The target was the PUA domain of glutamate 5-kinase from Streptococcus suis.

Target sequence: DAAVEVDAGAVDAMLHQGRSLLATGVKALEGDFEVGQVVEVYSQADHRLIGKGRVKLSSKDLQDQLANGRAEGVLIHRN

Starting nanobody, numbered sequentially: EVQLQESGGGLVQAGGSLRLSCAASGRTSRIGTMGWFRQAPGKEREFVAEISWASGSTYYADSVKGRFTISRDNAKNTVYLQMNSLKPEDTAVYYCAARGVRTSDRDYWGQGTQVTVSS

The two are predicted to dock like this:
């Protein structure tokens, strides 16, 4: 029930480079989630599901960081 | 379910300014982005501007860049469209729209507010 939408750089990093999803790569989110929850990851460009991952921030904290321009660090580690 | 309520439309002279508001209520955690579309008589509905709720990233149609500014007030679940340097061709019904992250379609629409720009 929870999801994040990420920019093209984040999609490329995750799918083609095997890298973690950085918090700054998130452009939108849907639903509520807590630290440690598995959420779906969608591409902003085509709105397709590109994967799932365990988040390091709650939805509230992520929203606060993004709204204030302070998003930093890893949101979802590469498993 | 999400409800969207627009306000702020009206009649304005060319070169003038107008600010539209769109308040969201209901299950607003379902909203990933909000934005504005417009439809002039006899034309298809066209995209105007959009803002991502979490990040604040904005996107504009070429025809309005530099003249219109979309913004948000997180506390009020409200987006605004500041329209400056208005032209007669901006005359249309303006619709607020929202979508979630999981869908590409705009799932929620307001009833529309008329903007008329006289020469």
């Amino acid at each position: 029930d929870a999801a994040v939408e990420v920019d093209a750089g984040a999609v490329d990093a995750m799918l083609h480079q095997g890298r973690s999803l950085l918090a700054t790569g998130v452009k939108a989110l849907e639903g509520d989630f807590e630290v440690g929850q598995v959420v779906e990851v969608y591409s902003q460009a085509d709105h397709r599901l590109i994967g799932k991952g365990r988040v390091k921030l709650s939805s509230k904290d992520l929203q606060d960081q993004l709204a204030n321009g302070r998003a930093e660090g890893v949101l979802i580690h590469r498993n | 379910e999400v409800q969207l309520q627009e306000s702020g439309g009206g009649l304005v002279q060319a070169g003038g300014s107008l600010r539209l508001s769109c308040a969201a209520s209901g299950r607003t955690s379902r909203i990933g982005t909000m934005g504005w579309f417009r439809q002039a008589p006899g034309k298809e509905r066209e995209f105007v501007a959009e803002i991502s709720w979490a990040s604040g990233s904005t996107y504009y149609a070429d025809s309005v860049k530099g003249r219109f500014t979309i913004s948000r007030d997180n506390a009020k679940n409200t987006v605004y469209l500041q329209m400056n340097s208005l032209k007669p061709e901006d005359t249309a019904v303006y619709y607020c729209a929202a979508r979630g992250v999981r869908t590409s379609d705009r799932d929620y629409w307001g009833q529309g507010t008329q903007v008329t720009v006289s020469s």

All structures and binding effects here came from computation rather than measurement.

## Round 1: A54W

A54W, in the binder's CDR2, underperformed in silico against the starting design, the first reference. Alanine had rested against target A28 and L29, whereas the tryptophan variant could not be placed reliably. The large ring may have been hard to accommodate in this version of the interface.

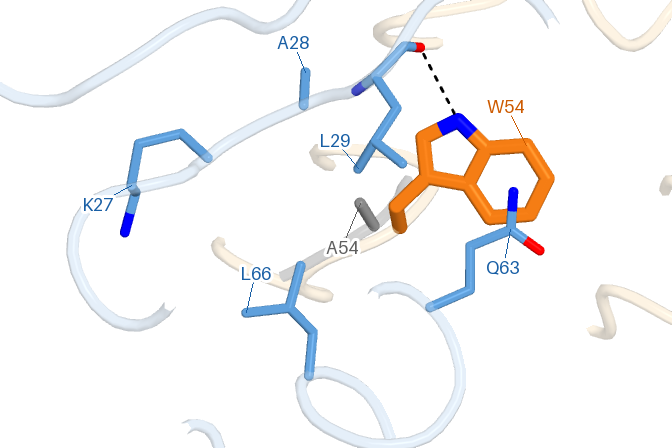
A54W near target K27, A28, L29, Q63 and L66, with the old side chain gray, the new one orange and target residues blue. The close-ups each come from a single predicted structure, whose polar contacts are dashed; the description keeps to bonds found in a majority of the models.

## Round 2: Y59F

The CDR2 mutation Y59F came out about level with the reference and was not kept. Neither ring made steady contact with the target, so the hydroxyl apparently had little to contribute here.

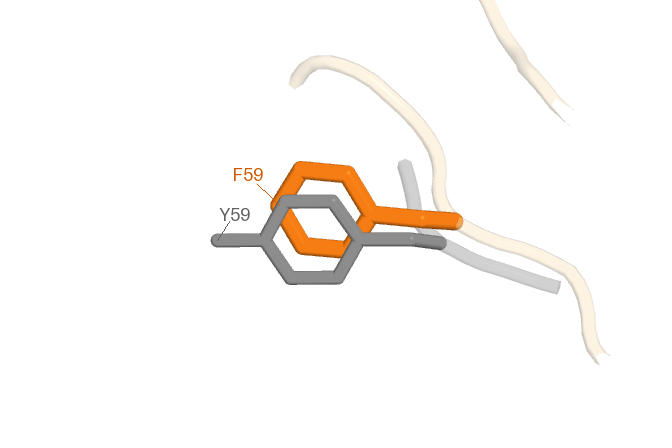
Y59F, with no target residue close enough to draw.

## Round 3: R99Y/S104Y

The CDR3 pair R99Y/S104Y underperformed. Binder R99 had formed a salt bridge with target E5, and S104 had lain against target H47. The variant had no dependable binding pose. Losing the charge pair was a plausible cause, but the two mutations were not separated.

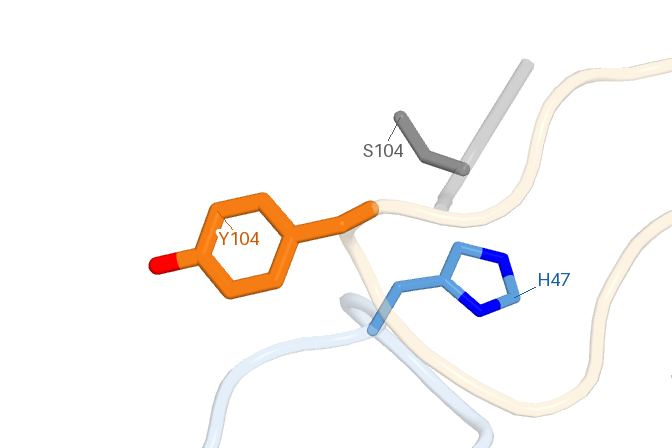
S104Y beside target H47, with the variant laid onto the reference pose.

## Round 4: S52I

With S52I in CDR2, the design underperformed in silico. Serine had only grazed target K27 and Q44, and isoleucine left the binding geometry uncertain. A branched hydrocarbon probably suited these polar neighbours less well than a small hydroxyl.

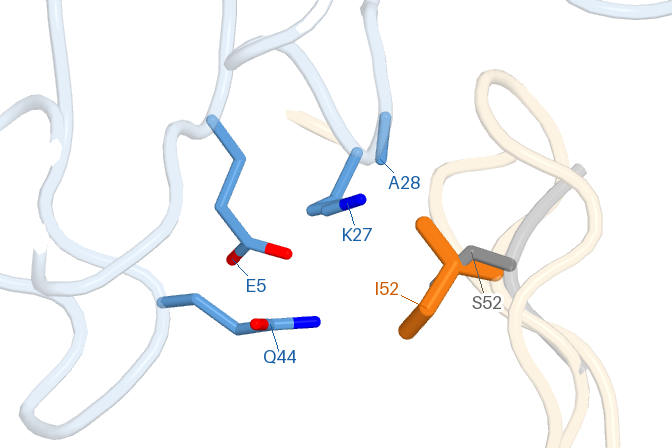
S52I overlaid on the reference pose, near target E5, K27, A28 and Q44.

## Round 5: G32L

G32L, in CDR1, underperformed the reference. Glycine had sat just within reach of target A28 and L29, and no convincing complex emerged with leucine. The position may have lacked room for a side chain, or the loop may have needed glycine's backbone freedom.

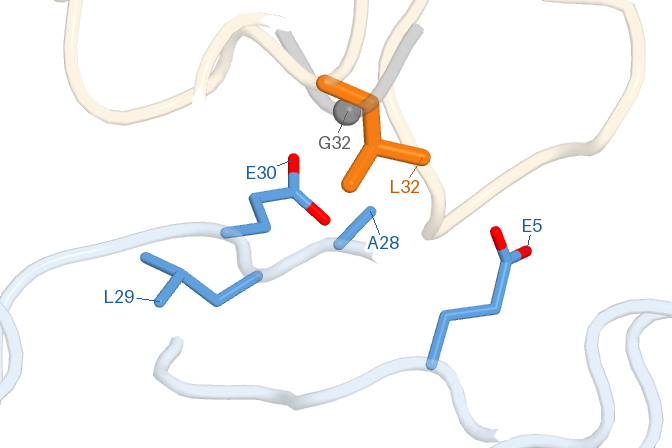
G32L near target E5, A28, L29 and E30.

## Round 6: W53Y/S104T

W53Y/S104T, spanning CDR2 and CDR3, underperformed in silico. Binder W53 had brushed target Q63, while S104 had leaned on target H47. Both substitutions were chemically conservative, yet the variant could not be positioned with confidence. The contacts did not explain why.

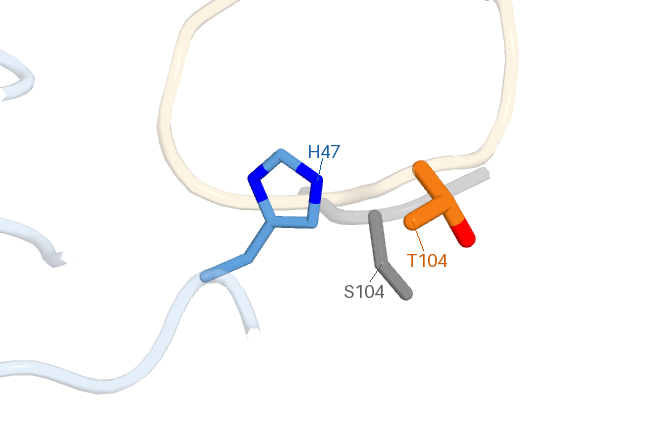
S104T next to target H47.

## Round 7: T103Y

The CDR3 variant T103Y underperformed. Threonine had made only marginal contact with target H47, and tyrosine gave no trustworthy pose. With so little contact to lose, an effect on loop shape was possible, though unproven.

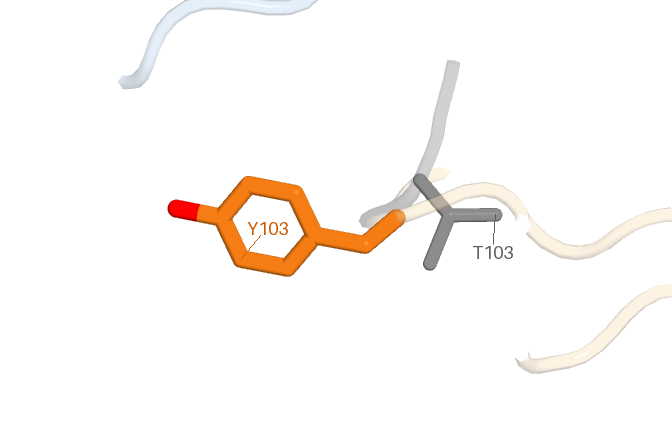
T103Y, with no target residue near enough to show.

## Round 8: G100F

G100F, also in CDR3, underperformed in silico, leaving the starting design as the reference. Glycine had skimmed target E30, and the phenylalanine variant had no reliable placement. A bulky residue may have disturbed neighbouring binder V101, which nestled against target A3, E5, A28, L29 and E30.

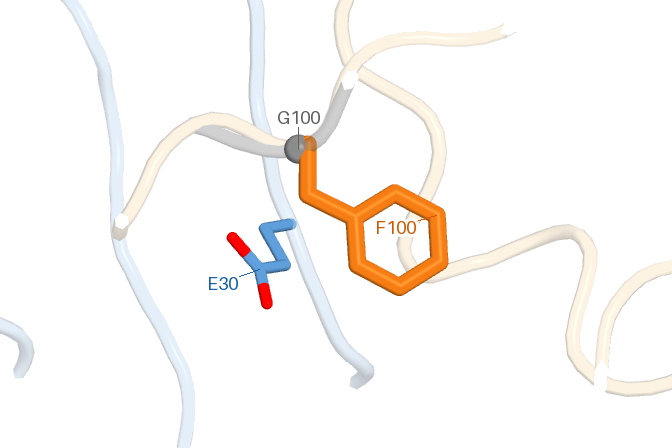
G100F beside target E30.

## Round 9: T33Y/S55A

T33Y/S55A, in CDR1 and CDR2, outperformed the starting design by a wide margin in silico and became the reference. Binder T33 had scarcely reached target E5. Tyrosine packed against target E5 and A28 and hydrogen-bonded to E5 and Q44, making use of both a broad ring and a polar tip. Binder A55 stayed against target K27 but lacked the hydrogen bonds serine had made to that residue's backbone.

Elsewhere, binder S52 gained a hydrogen bond to the target K27 backbone, and S29 gained one to target D32. Binder R99 lost its salt bridge to target E5, and V101 its contact with target A3. Tyrosine looked the likelier source of the improvement, but this round did not isolate it.

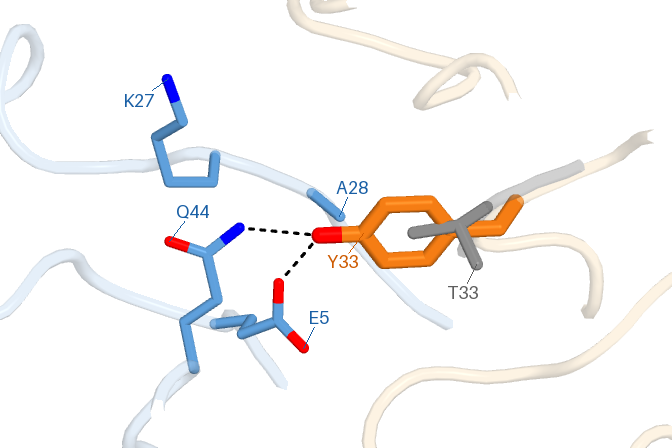
T33Y among target E5, K27, A28 and Q44.

## Round 10: S57G/G100Q

Against the new reference, S57G/G100Q underperformed. In CDR2, position 57 gave up its faint contact with target K27, while Q100 in CDR3 packed against target E30, which glycine had hardly reached. Binder A54 gained contact with target L29, but hydrogen bonds from S29 to target D32 and from R102 to target Y42 disappeared. The extra packing apparently did not offset these losses or the altered loop flexibility.

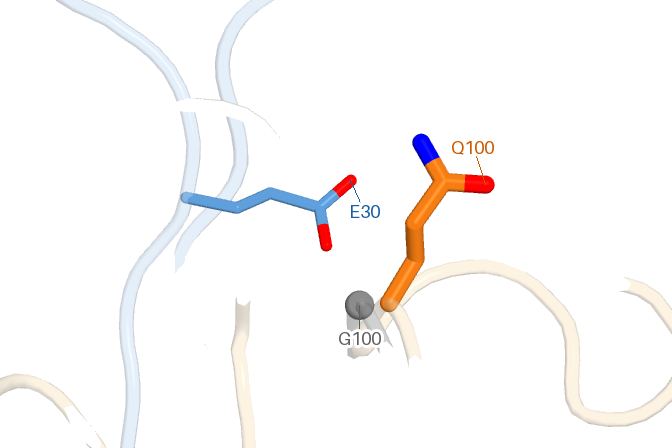
G100Q beside target E30.

## Round 11: G32M

G32M in CDR1 underperformed heavily in silico. Glycine had lightly touched target A28 and L29, and methionine yielded no credible pose. Together with G32L, this suggested that a large side chain, even a flexible one, did not fit here.

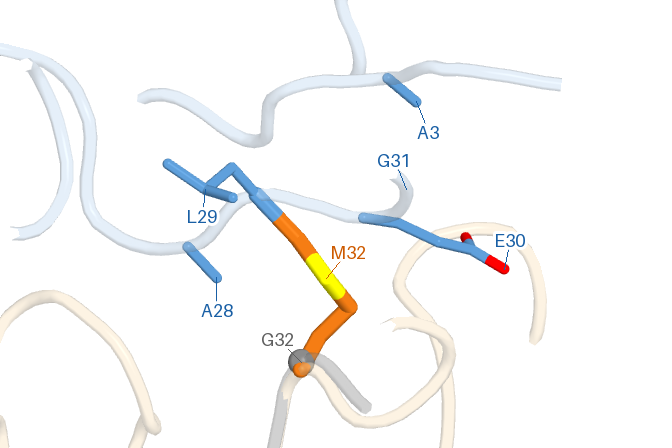
G32M near target A3, A28, L29, E30 and G31.

## Round 12: A54V/S57L

The CDR2 pair A54V/S57L underperformed the reference. Binder A54 had contacted target L66, and valine added target L29 and Q63. Leucine at 57 packed against target K27, which serine had only brushed. These contacts did not account for the result, and more hydrophobic contact was evidently not enough.

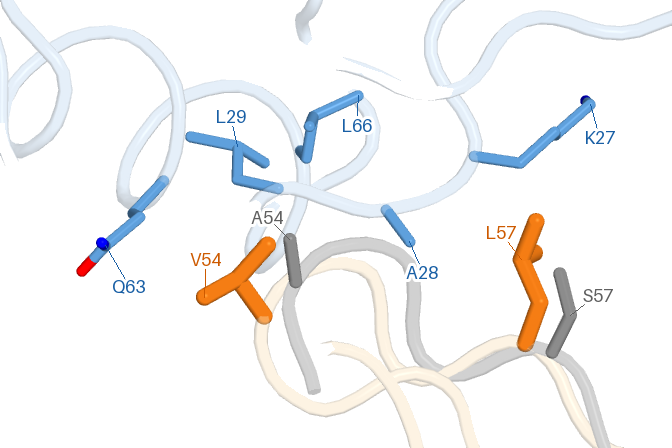
A54V/S57L with target K27, A28, L29, Q63 and L66.

## Round 13: Y33F

Y33F, in CDR1, underperformed by a large margin in silico. Phenylalanine kept the packing against target E5 and A28 but lost the hydrogen bonds to E5 and Q44. Renewed contact between binder V101 and target A3 did not compensate. Because only a hydroxyl was removed, the result pointed to that group as a major contributor to predicted binding.

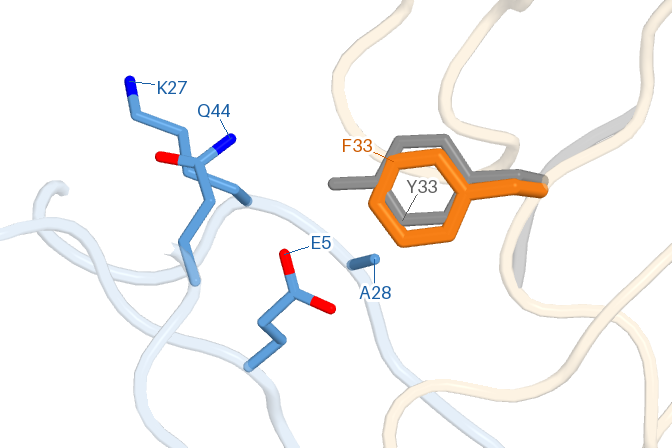
Y33F among target E5, K27, A28 and Q44.

## Round 14: S29T/A55N

S29T/A55N roughly matched the reference and was not adopted. In CDR1, T29 preserved the packing and backbone hydrogen bond with target G31, and lay against target D32 instead of hydrogen-bonding to it. In CDR2, N55 traded packing against target K27 for glancing contacts with target V26, K27 and L66. The mutations were either individually minor or cancelled out.

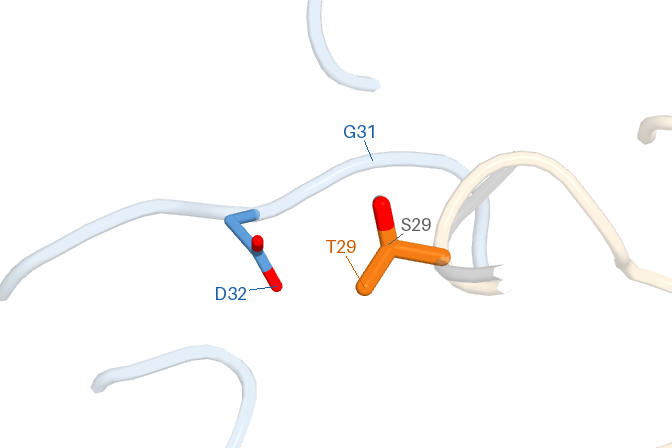
S29T beside target G31 and D32.

## Round 15: R102G

R102G, in CDR3, outperformed the reference in silico and was carried forward. Arginine had formed salt bridges with target E30 and E40, hydrogen-bonded to target Y42 and the D1 backbone, and packed against Y42. Glycine replaced all this with a backbone hydrogen bond to target E5. Binder V101 regained target A3, while S29 lost its bond to target D32.

Exposed salt bridges often yield little, since the charges must shed water and a long side chain must hold still. Glycine may also have let the loop settle more comfortably against the target's strands.

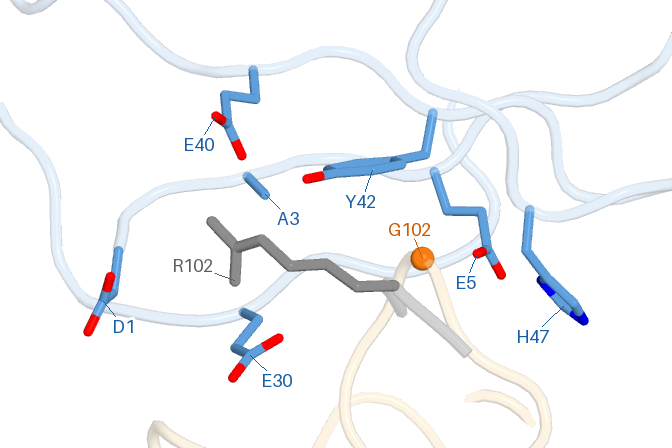
R102G with target D1, A3, E5, E30, E40, Y42 and H47.

## Round 16: Y59F

On this reference, Y59F made no appreciable difference and was set aside. Binder Y59 by now hydrogen-bonded to target Q44, which phenylalanine only grazed. Binder S29 recovered its bond to target D32, so the loss was either small or offset. Unlike the hydroxyl at 33, this one appeared dispensable.

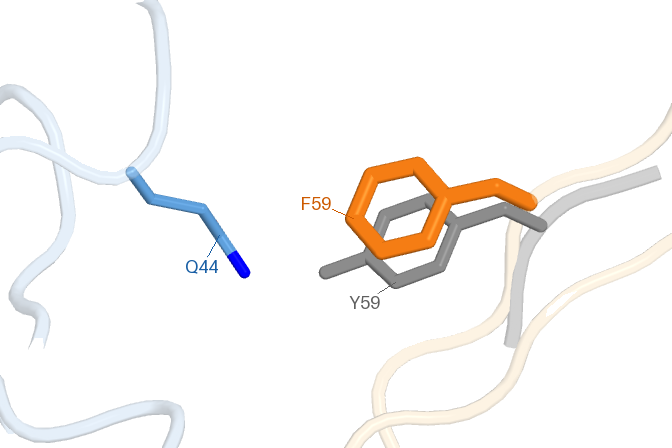
Y59F next to target Q44.

## Round 17: Y33W

The CDR1 variant Y33W underperformed in silico. Tryptophan retained a hydrogen bond to target E5 and contact with target A28, but stopped packing against E5 and touched Q44 without bonding to it. A backbone hydrogen bond between binder A55 and target K27, present in this reference, also went. The larger ring seemed unable to bridge target E5 and Q44 as tyrosine did.

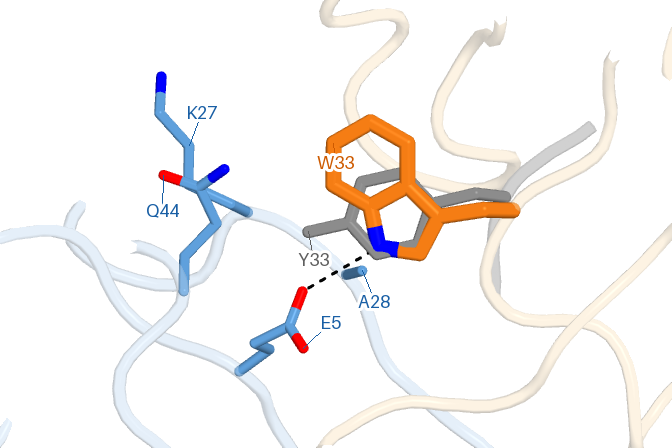
Y33W among target E5, K27, A28 and Q44.

## Round 18: A54W

A54W, now on the T33Y/S55A/R102G background, outperformed the reference in silico and replaced it. Alanine had contacted only target L29. Tryptophan kept that contact, extended to Q63, L66 and A67 on the target's helix, and formed a backbone hydrogen bond with A67. Binder A55 lost its backbone bond to target K27.

The broad indole plausibly suited this largely nonpolar patch. Since the same mutation had underperformed in round 1, its value depended on the intervening changes, which may have positioned CDR2 to accept it.

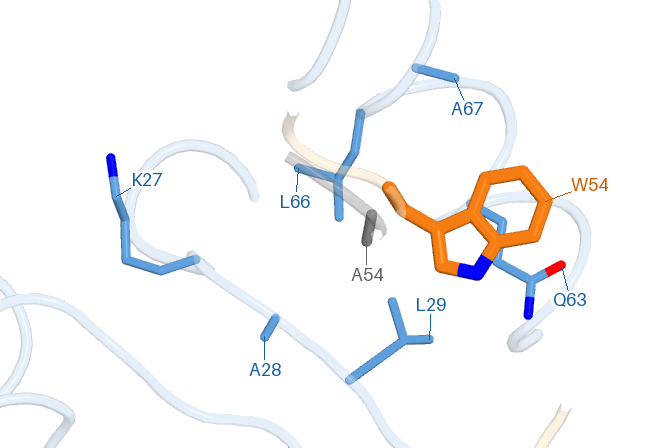
A54W with target K27, A28, L29, Q63, L66 and A67.

## Round 19: A55H

With A55H in CDR2, the design outperformed the reference in silico, and the mutation was kept. Alanine had lain against target K27 and L66, whereas histidine packed only against K27. Its ring may have covered the lysine's hydrocarbon stem better, but the contacts offered no clear explanation.

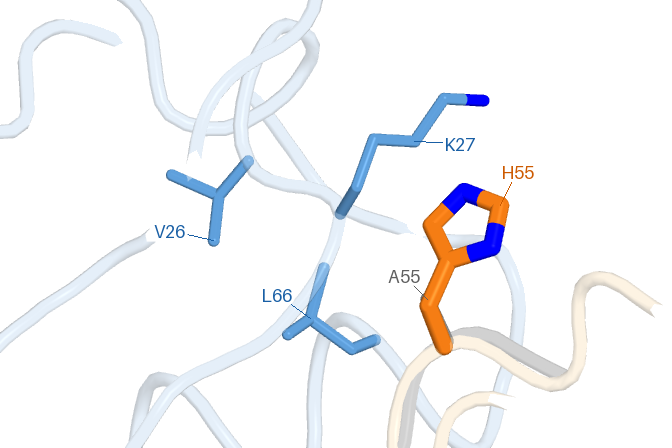
A55H near target V26, K27 and L66.

## The resulting design

The best design carried T33Y/A54W/S55H/R102G and far outperformed the starting nanobody in silico, with a confidently predicted interface.

Final sequence: EVQLQESGGGLVQAGGSLRLSCAASGRTSRIGYMGWFRQAPGKEREFVAEISWWHGSTYYADSVKGRFTISRDNAKNTVYLQMNSLKPEDTAVYYCAARGVGTSDRDYWGQGTQVTVSS

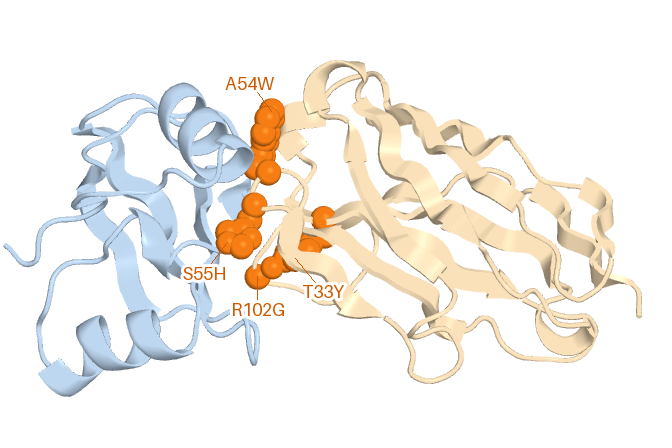
The final complex, with the target pale blue, the binder pale orange and side chains that differ from the start as orange spheres.

## What the predictions favored

The clearest preference was for tyrosine at binder position 33, hydrogen-bonding to both target E5 and Q44. With that in place, the predictions favored glycine at 102, then tryptophan at 54 between target L29 and the helix, then histidine at 55 against target K27. Binder V101, never mutated, supplied central nonpolar packing. Hydrogen bonds involving backbone linked binder S29, S52, V101 and G102 to target G31, K27, E30 and E5, respectively.

The predictions disfavored phenylalanine or tryptophan at binder position 33, large side chains at 32 and probably 100, isoleucine at 52 and tyrosine at 103. Mutations at 53, 57, 99 and 104 underperformed only as parts of pairs, so their individual effects remained open. Overall, well-placed hydrogen bonds and room for the loops appeared to matter more to predicted binding than salt bridges or added contact alone.